The target is a methyltransferase type 11 domain-containing protein from Bacteria. Enzymes of this broad class move a methyl group from S-adenosylmethionine to another molecule.

Target sequence: MIIEKYNTINGHKVFNTQVRNEDYDFSGFVELFNNEEKHFWFITRKELIKKAMNKYINKNAKIIEVGAGTGNVTKYLIKDGYKNISVGEMHLNALDYAKGYGIEDRFCFDLLKSPFVDEFECICAFDVIEHIEDDNLAIKNLEKSTMGGGGLL

The binder is a small protein of 81 residues, built largely from strands.

Starting binder sequence: MEPIDLDEFKDDATESFELPNGSRVYVKEGPNGLLIVALVTPDDDEPYVLWIRIIESRSGKPIVIARRLPDDLLSRLRKRR

Predicted starting complex, target first:
Amino acid sequence: MIIEKYNTINGHKVFNTQVRNEDYDFSGFVELFNNEEKHFWFITRKELIKKAMNKYINKNAKIIEVGAGTGNVTKYLIKDGYKNISVGEMHLNALDYAKGYGIEDRFCFDLLKSPFVDEFECICAFDVIEHIEDDNLAIKNLEKSTMGGGGLL
Amino acid sequence: MEPIDLDEFKDDATESFELPNGSRVYVKEGPNGLLIVALVTPDDDEPYVLWIRIIESRSGKPIVIARRLPDDLLSRLRKRR
């Protein structure tokens, strides 16, 4: 269930009006986009993530990748048969790249202020929580507001 | 996060394979769905380590987390080449 109002900007559903492109490294996503199909790290990383997902996650599950950046991993998973996967990103300019990748379900929101309650069967967070001293808090907020409850193992 | 000893990681890996560019990938499956991956490139022998974990919520719904290990851990792995 979506529990917040949103605006549509360039086909993205944008929650939390305080999210602005000027608050983020705009050139970082340009560089990522130019290299993520070429650089061995990004190629290998999405292959390894796909391998892990295939082992544990049903391809028909309703999934969101939060902090998806350009959405390159989600694009790769969709090509592998994941039928119901969305991207969430707080940087609006990153979602423009995800749109270019053909990802239909694009949500702009702050990870700590999720507009979802019990909407998804699986949440994916790839390199979003690294270097965050409150990563346990971020996970708890995601679980509490997006999945409708439950605990960390 | 505890530092990873690369030589020990290679010995304990449940799967390994080589990429076309000569890099090697080592995969270790740990308890509770923890998957740790070390990628070792042939030219600079610098490991890139990805930590993947599946966390089961109390409702039974999975949360999939992937993290690159911090640079200080990578620095220690380089010294063990």

The site on the target has three parts. One helix offers greasy F40, W41, L48 and A52 alongside basic R45, K51 and K55. A strand, C122 to F126, has a free edge where a binder strand can pair with it. Around these lie acidic D118, E121 and D127 in loops, and a second helix carrying D135, I139, L142, E143 and M147.

The starting binder laid strands 3 and 4 over the first helix and ran strand 5 along the target's strand. Its E15 and E29 paired with the target's K51 and K55.

Each candidate below put one set of swaps on the template, meaning the best design so far. Verdicts on binding come from scoring the interfaces of predicted structures; both structures and outcomes are computed, not measured.

### Candidate 1: L50A/E56P/I63E/R68W

Per the model, binding after L50A/E56P/I63E/R68W moved sharply downward relative to the template, which stayed as it was. In the template, L50 (strand 4) lay against the target's W41, R45 and L48, and R68 (strand 5) covered W41 while its backbone hydrogen-bonded to D127. I63 made only light contact and E56 none that lasted. The candidate's predicted pose was too uncertain to read new contacts. Alanine's smaller side chain probably covered less of the greasy helix, but four swaps came together.

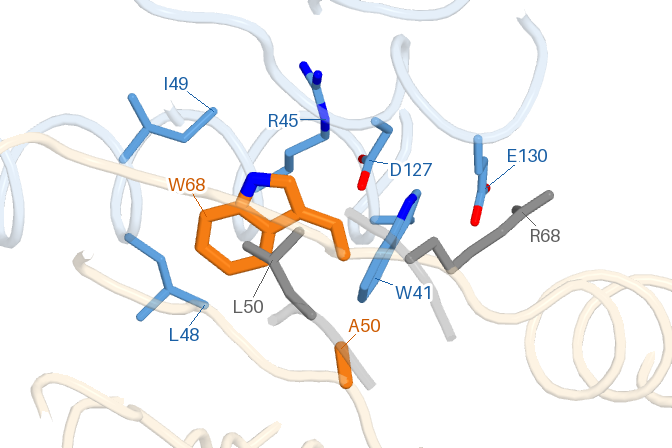
Binder swaps R68W and L50A near the target's W41, R45, L48, I49, D127 and E130, with old side chains gray, new ones orange and target residues blue. Throughout, dashed lines are the polar contacts of just the one model drawn; some don't hold up in repeat predictions, and the text doesn't count them.

### Candidate 2: I52A/S59L

Per the run, I52A/S59L appeared to compromise predicted binding badly, so the template was kept. I52, in strand 4, had pressed against the target's L48, I49 and A52. S59, in the loop after that strand, only grazed G150. No reliable pose came back for the pair. Trimming isoleucine to alanine removes greasy bulk that faced a greasy patch, which may be part of the loss.

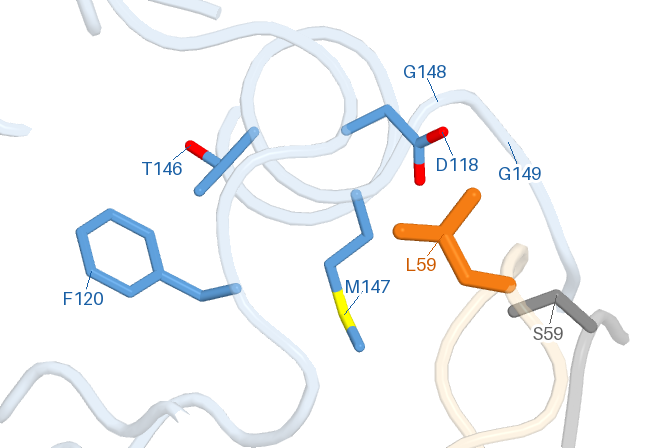
Binder swap S59L, laid onto the earlier design's pose, near the target's D118, F120, T146, M147, G148 and G149.

### Candidate 3: I55P/S59A

Once I55P/S59A was made, the binder was predicted to grip the target far more loosely than the template did, and neither swap was kept. I55 sits in strand 4 and had no steady contact with the target; S59 again only grazed G150. The old contacts therefore don't explain the size of the drop, and the new pose was too unsure to help. Proline disrupts strands, so damage to the binder's own fold is a plausible cause.

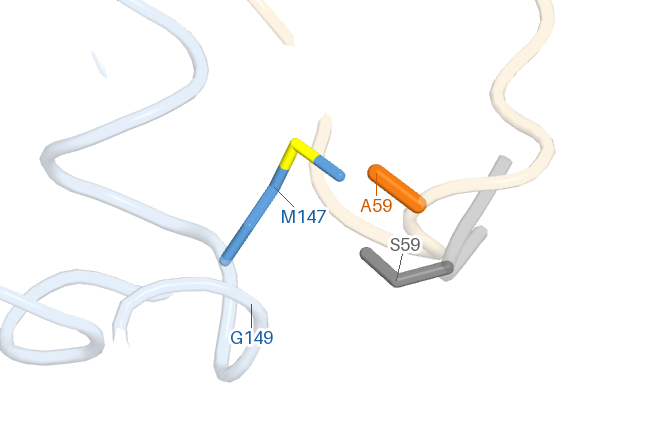
Binder swap S59A near the target's M147 and G149.

### Candidate 4: L50V/R58I

Applied to the template, L50V/R58I disfavored binding in the prediction, and the template stood. L50 had covered the target's W41, R45 and L48, while R58, in the loop after strand 4, lightly met E143 and G151. The new contacts could not be read with confidence. Valine is smaller than leucine, and isoleucine lacks the positive charge arginine could offer near acidic E143; either change may have hurt.

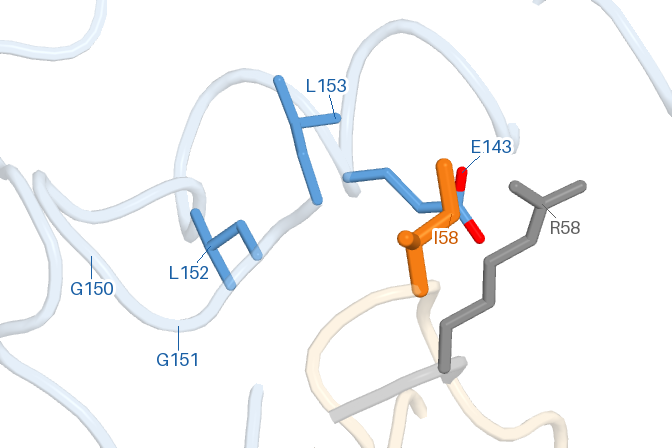
Binder swap R58I near the target's E143, G150, G151, L152 and L153.

### Candidate 5: L19A/L39M/T41S/P62R

I'd call L19A/L39M/T41S/P62R a predicted winner for binding the target, and all four swaps entered the template. A19 (strand 1) now rested on the target's T44 and E47, where leucine had only brushed T44. M39 (strand 3) gave up F40 but added R45, keeping W41 and T44. S41 still met F40. R62 (strand 5) kept I57 and C122, its side chain hydrogen-bonded to the backbone of Y56, and its backbone paired with E121 as well as I123. Arginine's side chain can form hydrogen bonds that proline's cannot, a likely help, though the four were not tested apart.

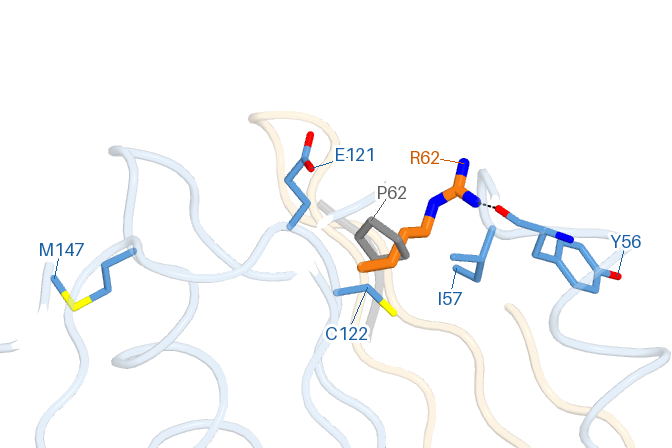
Binder swap P62R near the target's Y56, I57, E121, C122 and M147.

### Candidate 6: F17D/E29A/I52A/E56M

In this binder, F17D/E29A/I52A/E56M greatly reduced predicted binding, and the template was unchanged. F17 (strand 1) had covered the target's L48 and K51, E29 (strand 2) had formed a salt bridge with K55, and I52 had met L48. E56 had no steady partner. The resulting pose was too doubtful to interpret. The set removed an aromatic ring, a useful negative charge and greasy bulk, any of which could have mattered.

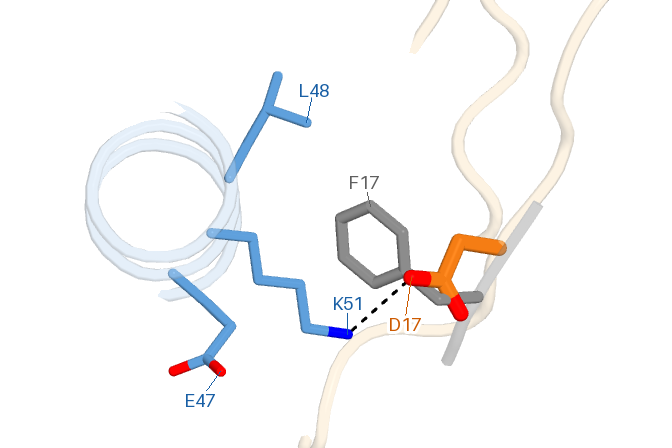
Binder swap F17D near the target's E47, L48 and K51.

### Candidate 7: V37A/S57T

Per the model, binding after V37A/S57T moved upward relative to the template, and both swaps were carried forward. A37, in strand 3, still touched the target's L48 despite its smaller size. At the end of strand 4, S57 had no steady contact, whereas T57 reached M147 and L152. The binder's I63 also met L152. Threonine's extra methyl group may have helped, but the pair was not separated.

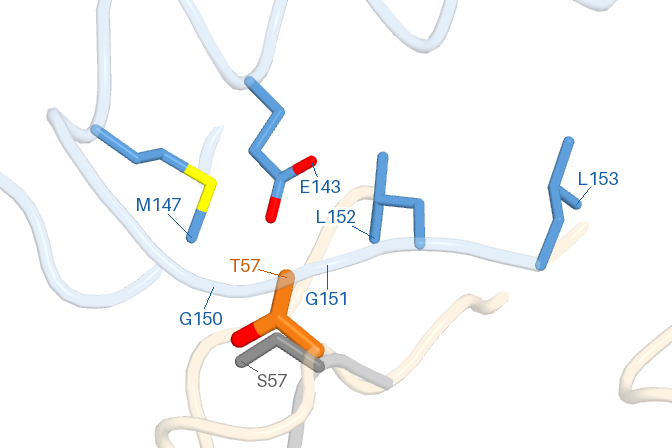
Binder swap S57T near the target's E143, M147, G150, G151, L152 and L153.

### Candidate 8: A19V/L50M

Per the run, A19V/L50M appeared to be neutral for predicted binding, so the template stayed. V19 touched the target's T44 and E47, where A19 now met only T44. M50 reached W41, R45 and L48, where L50 had kept only L48. Elsewhere, the binder's P20 lost E47, S23 lost T44 and I63 lost L152. Those losses may have offset the gains.

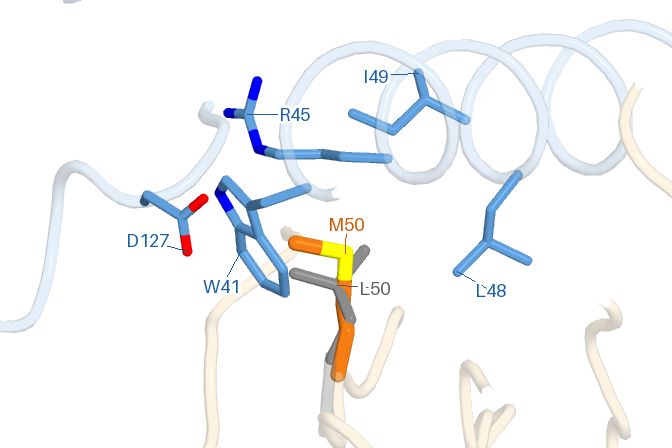
Binder swap L50M near the target's W41, R45, L48, I49 and D127.

### Candidate 9: L50G/K61R

Once L50G/K61R was made, the binder was predicted to grip the target more loosely than the template did, and it was set aside. G50 lost L50's contact with the target's L48. R61 (strand 5) kept E121 and gained a salt bridge with D118. The binder's M39 picked up L48, while I63 lost L152. Glycine has no side chain to cover the helix, and the new charge pair seemingly did not make up for that.

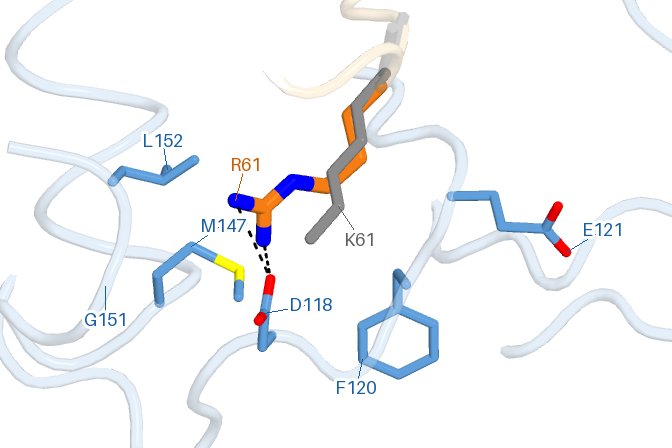
Binder swap K61R near the target's D118, F120, E121, M147, G151 and L152.

### Candidate 10: N21V/A37F/R53M/R62L

Applied to the template, N21V/A37F/R53M/R62L disfavored binding in the prediction, and none of it was kept. V21, in the loop after strand 1, added the target's F40 to I43 but lost N21's hydrogen bond to T44. F37 met only L48, as alanine had. M53 (strand 4) gained L153. L62 kept its backbone pairing but lost the side-chain hydrogen bond to the backbone of Y56. Valine and leucine have no polar side-chain group to replace those two bonds, a possible reason for the decline.

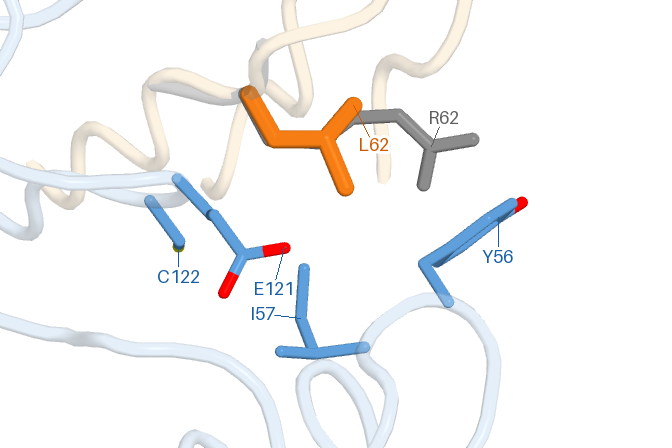
Binder swap R62L near the target's Y56, I57, E121 and C122.

### Candidate 11: R53T/I63L

I'd call R53T/I63L neutral for binding the target, as predicted, and the template did not change. Neither R53 nor T53 had a steady partner here. In strand 5, I63 had met the target's E143 and L152; L63 met L142 instead. The binder's I65 lost I129. Isoleucine and leucine are alike in size and greasiness, which fits the small effect.

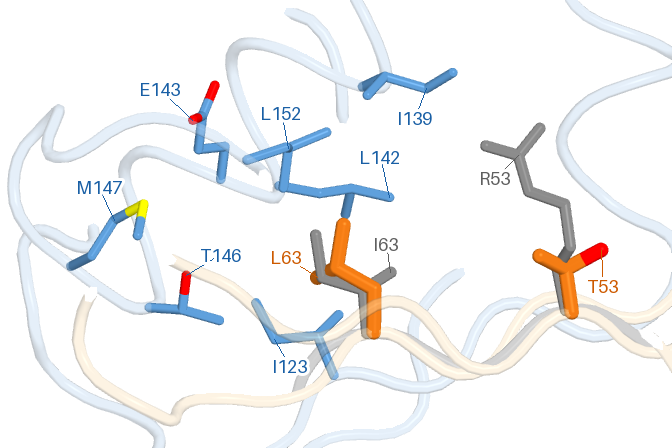
Binder swaps I63L and R53T near the target's I123, I139, L142, E143, T146, M147 and L152.

### Candidate 12: S41T/L50Y

In this binder, S41T/L50Y boosted predicted binding, and both swaps joined the template. T41 restored the starting residue and still met the target's F40. Y50 spread over W41, R45, L48, I49 and D127, with hydrogen bonds to R45 and D127, where leucine had met only L48. The binder's R67 side chain also gained hydrogen bonds to the backbones of I129 and E130. Tyrosine joins a large ring to a polar hydroxyl, which suits a patch both greasy and charged.

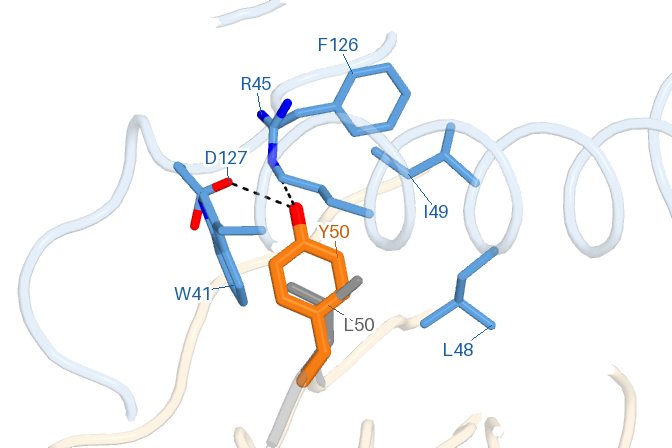
Binder swap L50Y near the target's W41, R45, L48, I49, F126 and D127.

### Candidate 13: A19L/L35P

Per the model, binding after A19L/L35P moved downward relative to the template, which was retained. L19 met the target's K51 instead of T44 and E47. P35, in strand 3, rested on Y56, which leucine had only grazed. The binder's F17 lost E47 and L48, though E15 gained a salt bridge with K55. Leucine's extra bulk may have crowded F17 out, but proline's share is unknown.

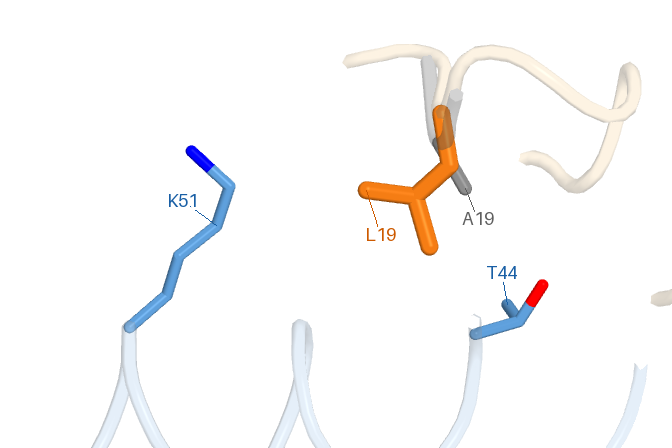
Binder swap A19L near the target's T44 and K51, with the old binder laid onto the new pose.

### Candidate 14: V27I/Y50L

Per the run, V27I/Y50L appeared to compromise predicted binding, and the template held. I27 (strand 2) settled more firmly on the target's L48 than valine had. L50 kept only L48, losing W41, R45, I49, D127 and both hydrogen bonds. Leucine has neither ring nor hydroxyl, which probably outweighed the small gain at 27.

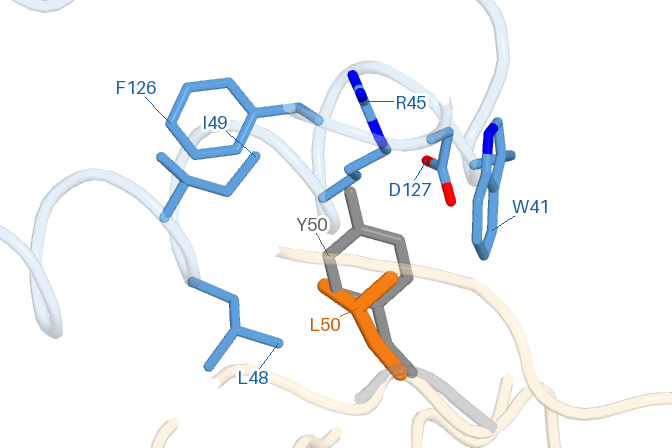
Binder swap Y50L near the target's W41, R45, L48, I49, F126 and D127.

### Candidate 15: M39G/E56D

Once M39G/E56D was made, the binder was predicted to grip the target more loosely than the template did, and neither swap was adopted. G39 lost methionine's contacts with the target's W41 and T44. D56 lost a faint touch on L153. Binder residues V25, L35 and P42 gained contacts with L48, Y56 and F40, apparently not enough to replace the side chain that glycine lacks.

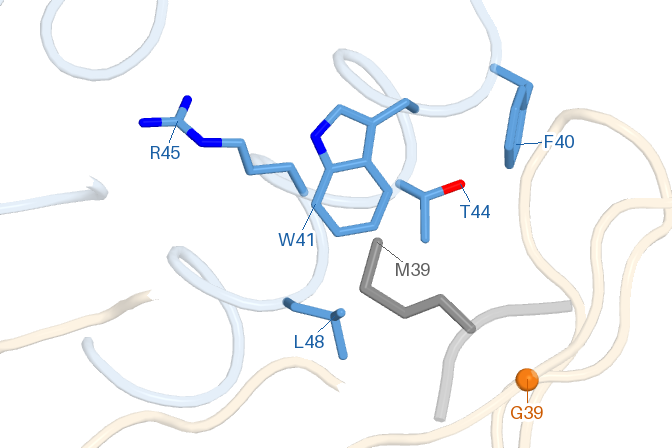
Binder swap M39G near the target's F40, W41, T44, R45 and L48.

### Candidate 16: N21A/L35F/I63E/R67W

Applied to the template, N21A/L35F/I63E/R67W disfavored binding in the prediction, and the template remained. A21 lost hydrogen bonds to the target's T44 and the backbone of F40. F35 gained A52, K55 and Y56. E63 kept only light contact with I123 and L142, and W67 lost arginine's hydrogen bonds to the backbones of I129 and E130. One likely problem is E63's negative charge, close to greasy L142 and acidic E143.

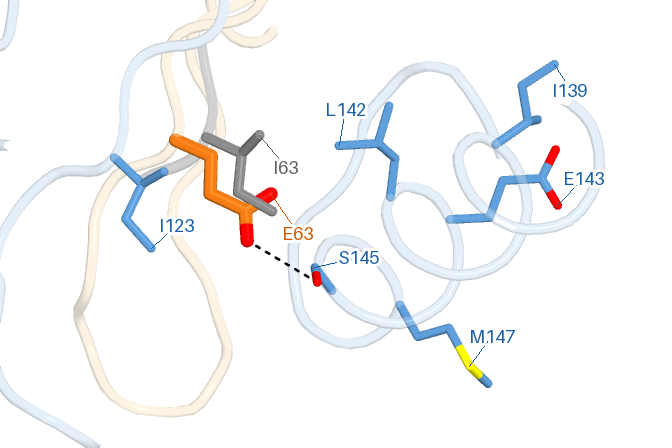
Binder swap I63E near the target's I123, I139, L142, E143, S145 and M147.

### Candidate 17: Y50L/L69V

I'd call Y50L/L69V a predicted loser for binding the target, and the template stayed put. L50 kept the target's W41 and L48 but lost R45, I49, D127 and both hydrogen bonds. Position 69, in the loop after strand 5, had no steady contact before or after. The binder's R67 also lost its bonds to the backbones of I129 and E130. The missing tyrosine hydroxyl is again a likely factor.

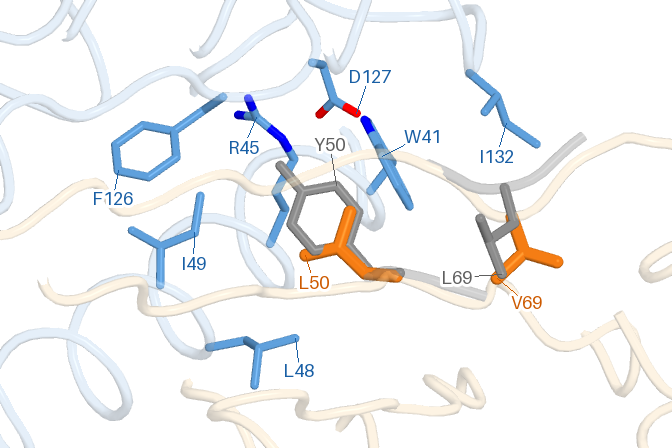
Binder swaps Y50L and L69V near the target's W41, R45, L48, I49, F126, D127 and I132.

### Candidate 18: F17N/I52V

In this binder, F17N/I52V greatly reduced predicted binding, so neither swap was kept. N17 only skimmed the target's K51, where phenylalanine had covered E47, L48 and K51. V52 held the same L48 and A52 as isoleucine. The binder's A19 lost T44 and E47, and P20 lost E47. Asparagine is smaller and polar, a poor stand-in for a greasy ring, though the contacts don't fully account for so large a drop.

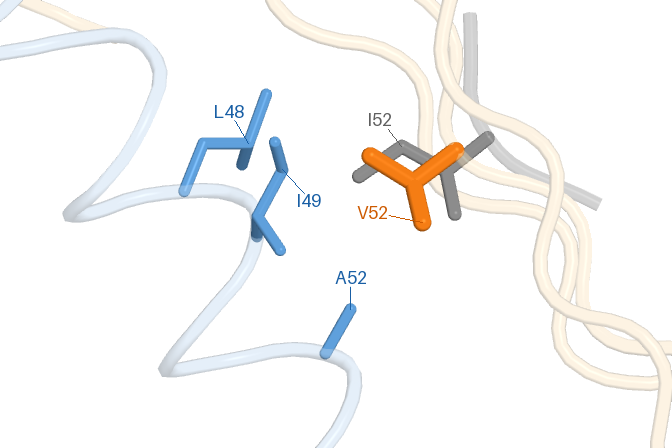
Binder swap I52V near the target's L48, I49 and A52.

### The best design

The best design was the template set by candidate 12. It differs from the start by L19A, V37A, L39M, L50Y, S57T and P62R, and its predicted binding was far better.

Final binder sequence: MEPIDLDEFKDDATESFEAPNGSRVYVKEGPNGLLIAAMVTPDDDEPYVYWIRIIETRSGKRIVIARRLPDDLLSRLRKRR

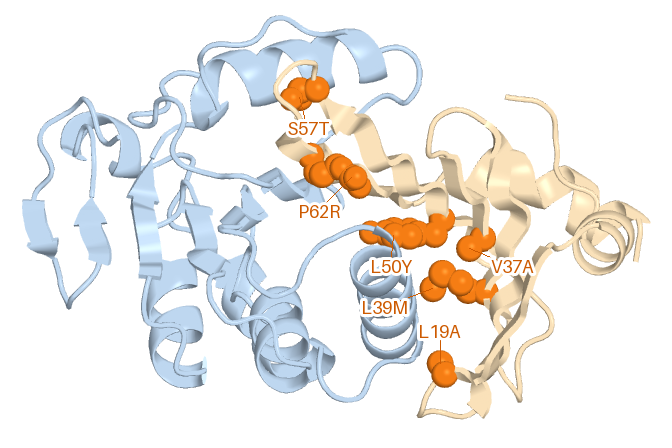
The whole final complex, with the target pale blue, the binder pale orange and the side chains that differ from the start shown as orange spheres.

### What this target wants from a binder

The predictions favor a broad side chain with a polar tip at position 50, over the target's W41, R45, L48 and D127. Tyrosine arrived in an improving pair, and both pairs that returned it to leucine fell. Methionine came out even with leucine in a pair; alanine, valine and glycine appeared only in losing sets.

Position 17 favors an aromatic ring on L48 and K51, since aspartate and asparagine both came with large losses. Position 39 wants a greasy side chain, such as methionine, rather than glycine. At 52, isoleucine is the safest choice: both sets with alanine, and the one with valine, dropped sharply. Small residues suit 19 and 37, where leucine and phenylalanine respectively came in losing sets.

Along the target's strand, the predictions favor backbone pairing from 62, 64 and 66, with arginine at 62 adding a bond to Y56. Position 63 should stay greasy, as glutamate featured in two losing sets. N21 and R67 are best kept for their hydrogen bonds. Acidic E29 suits K55, and basic K61 and R53 suit D118 and D135, although R53T in a pair cost nothing visible.

What to avoid is proline within strands, lost bulk over the first helix, and negative charge near E143. Most swaps were tested in company, so these lessons are leanings, not proofs.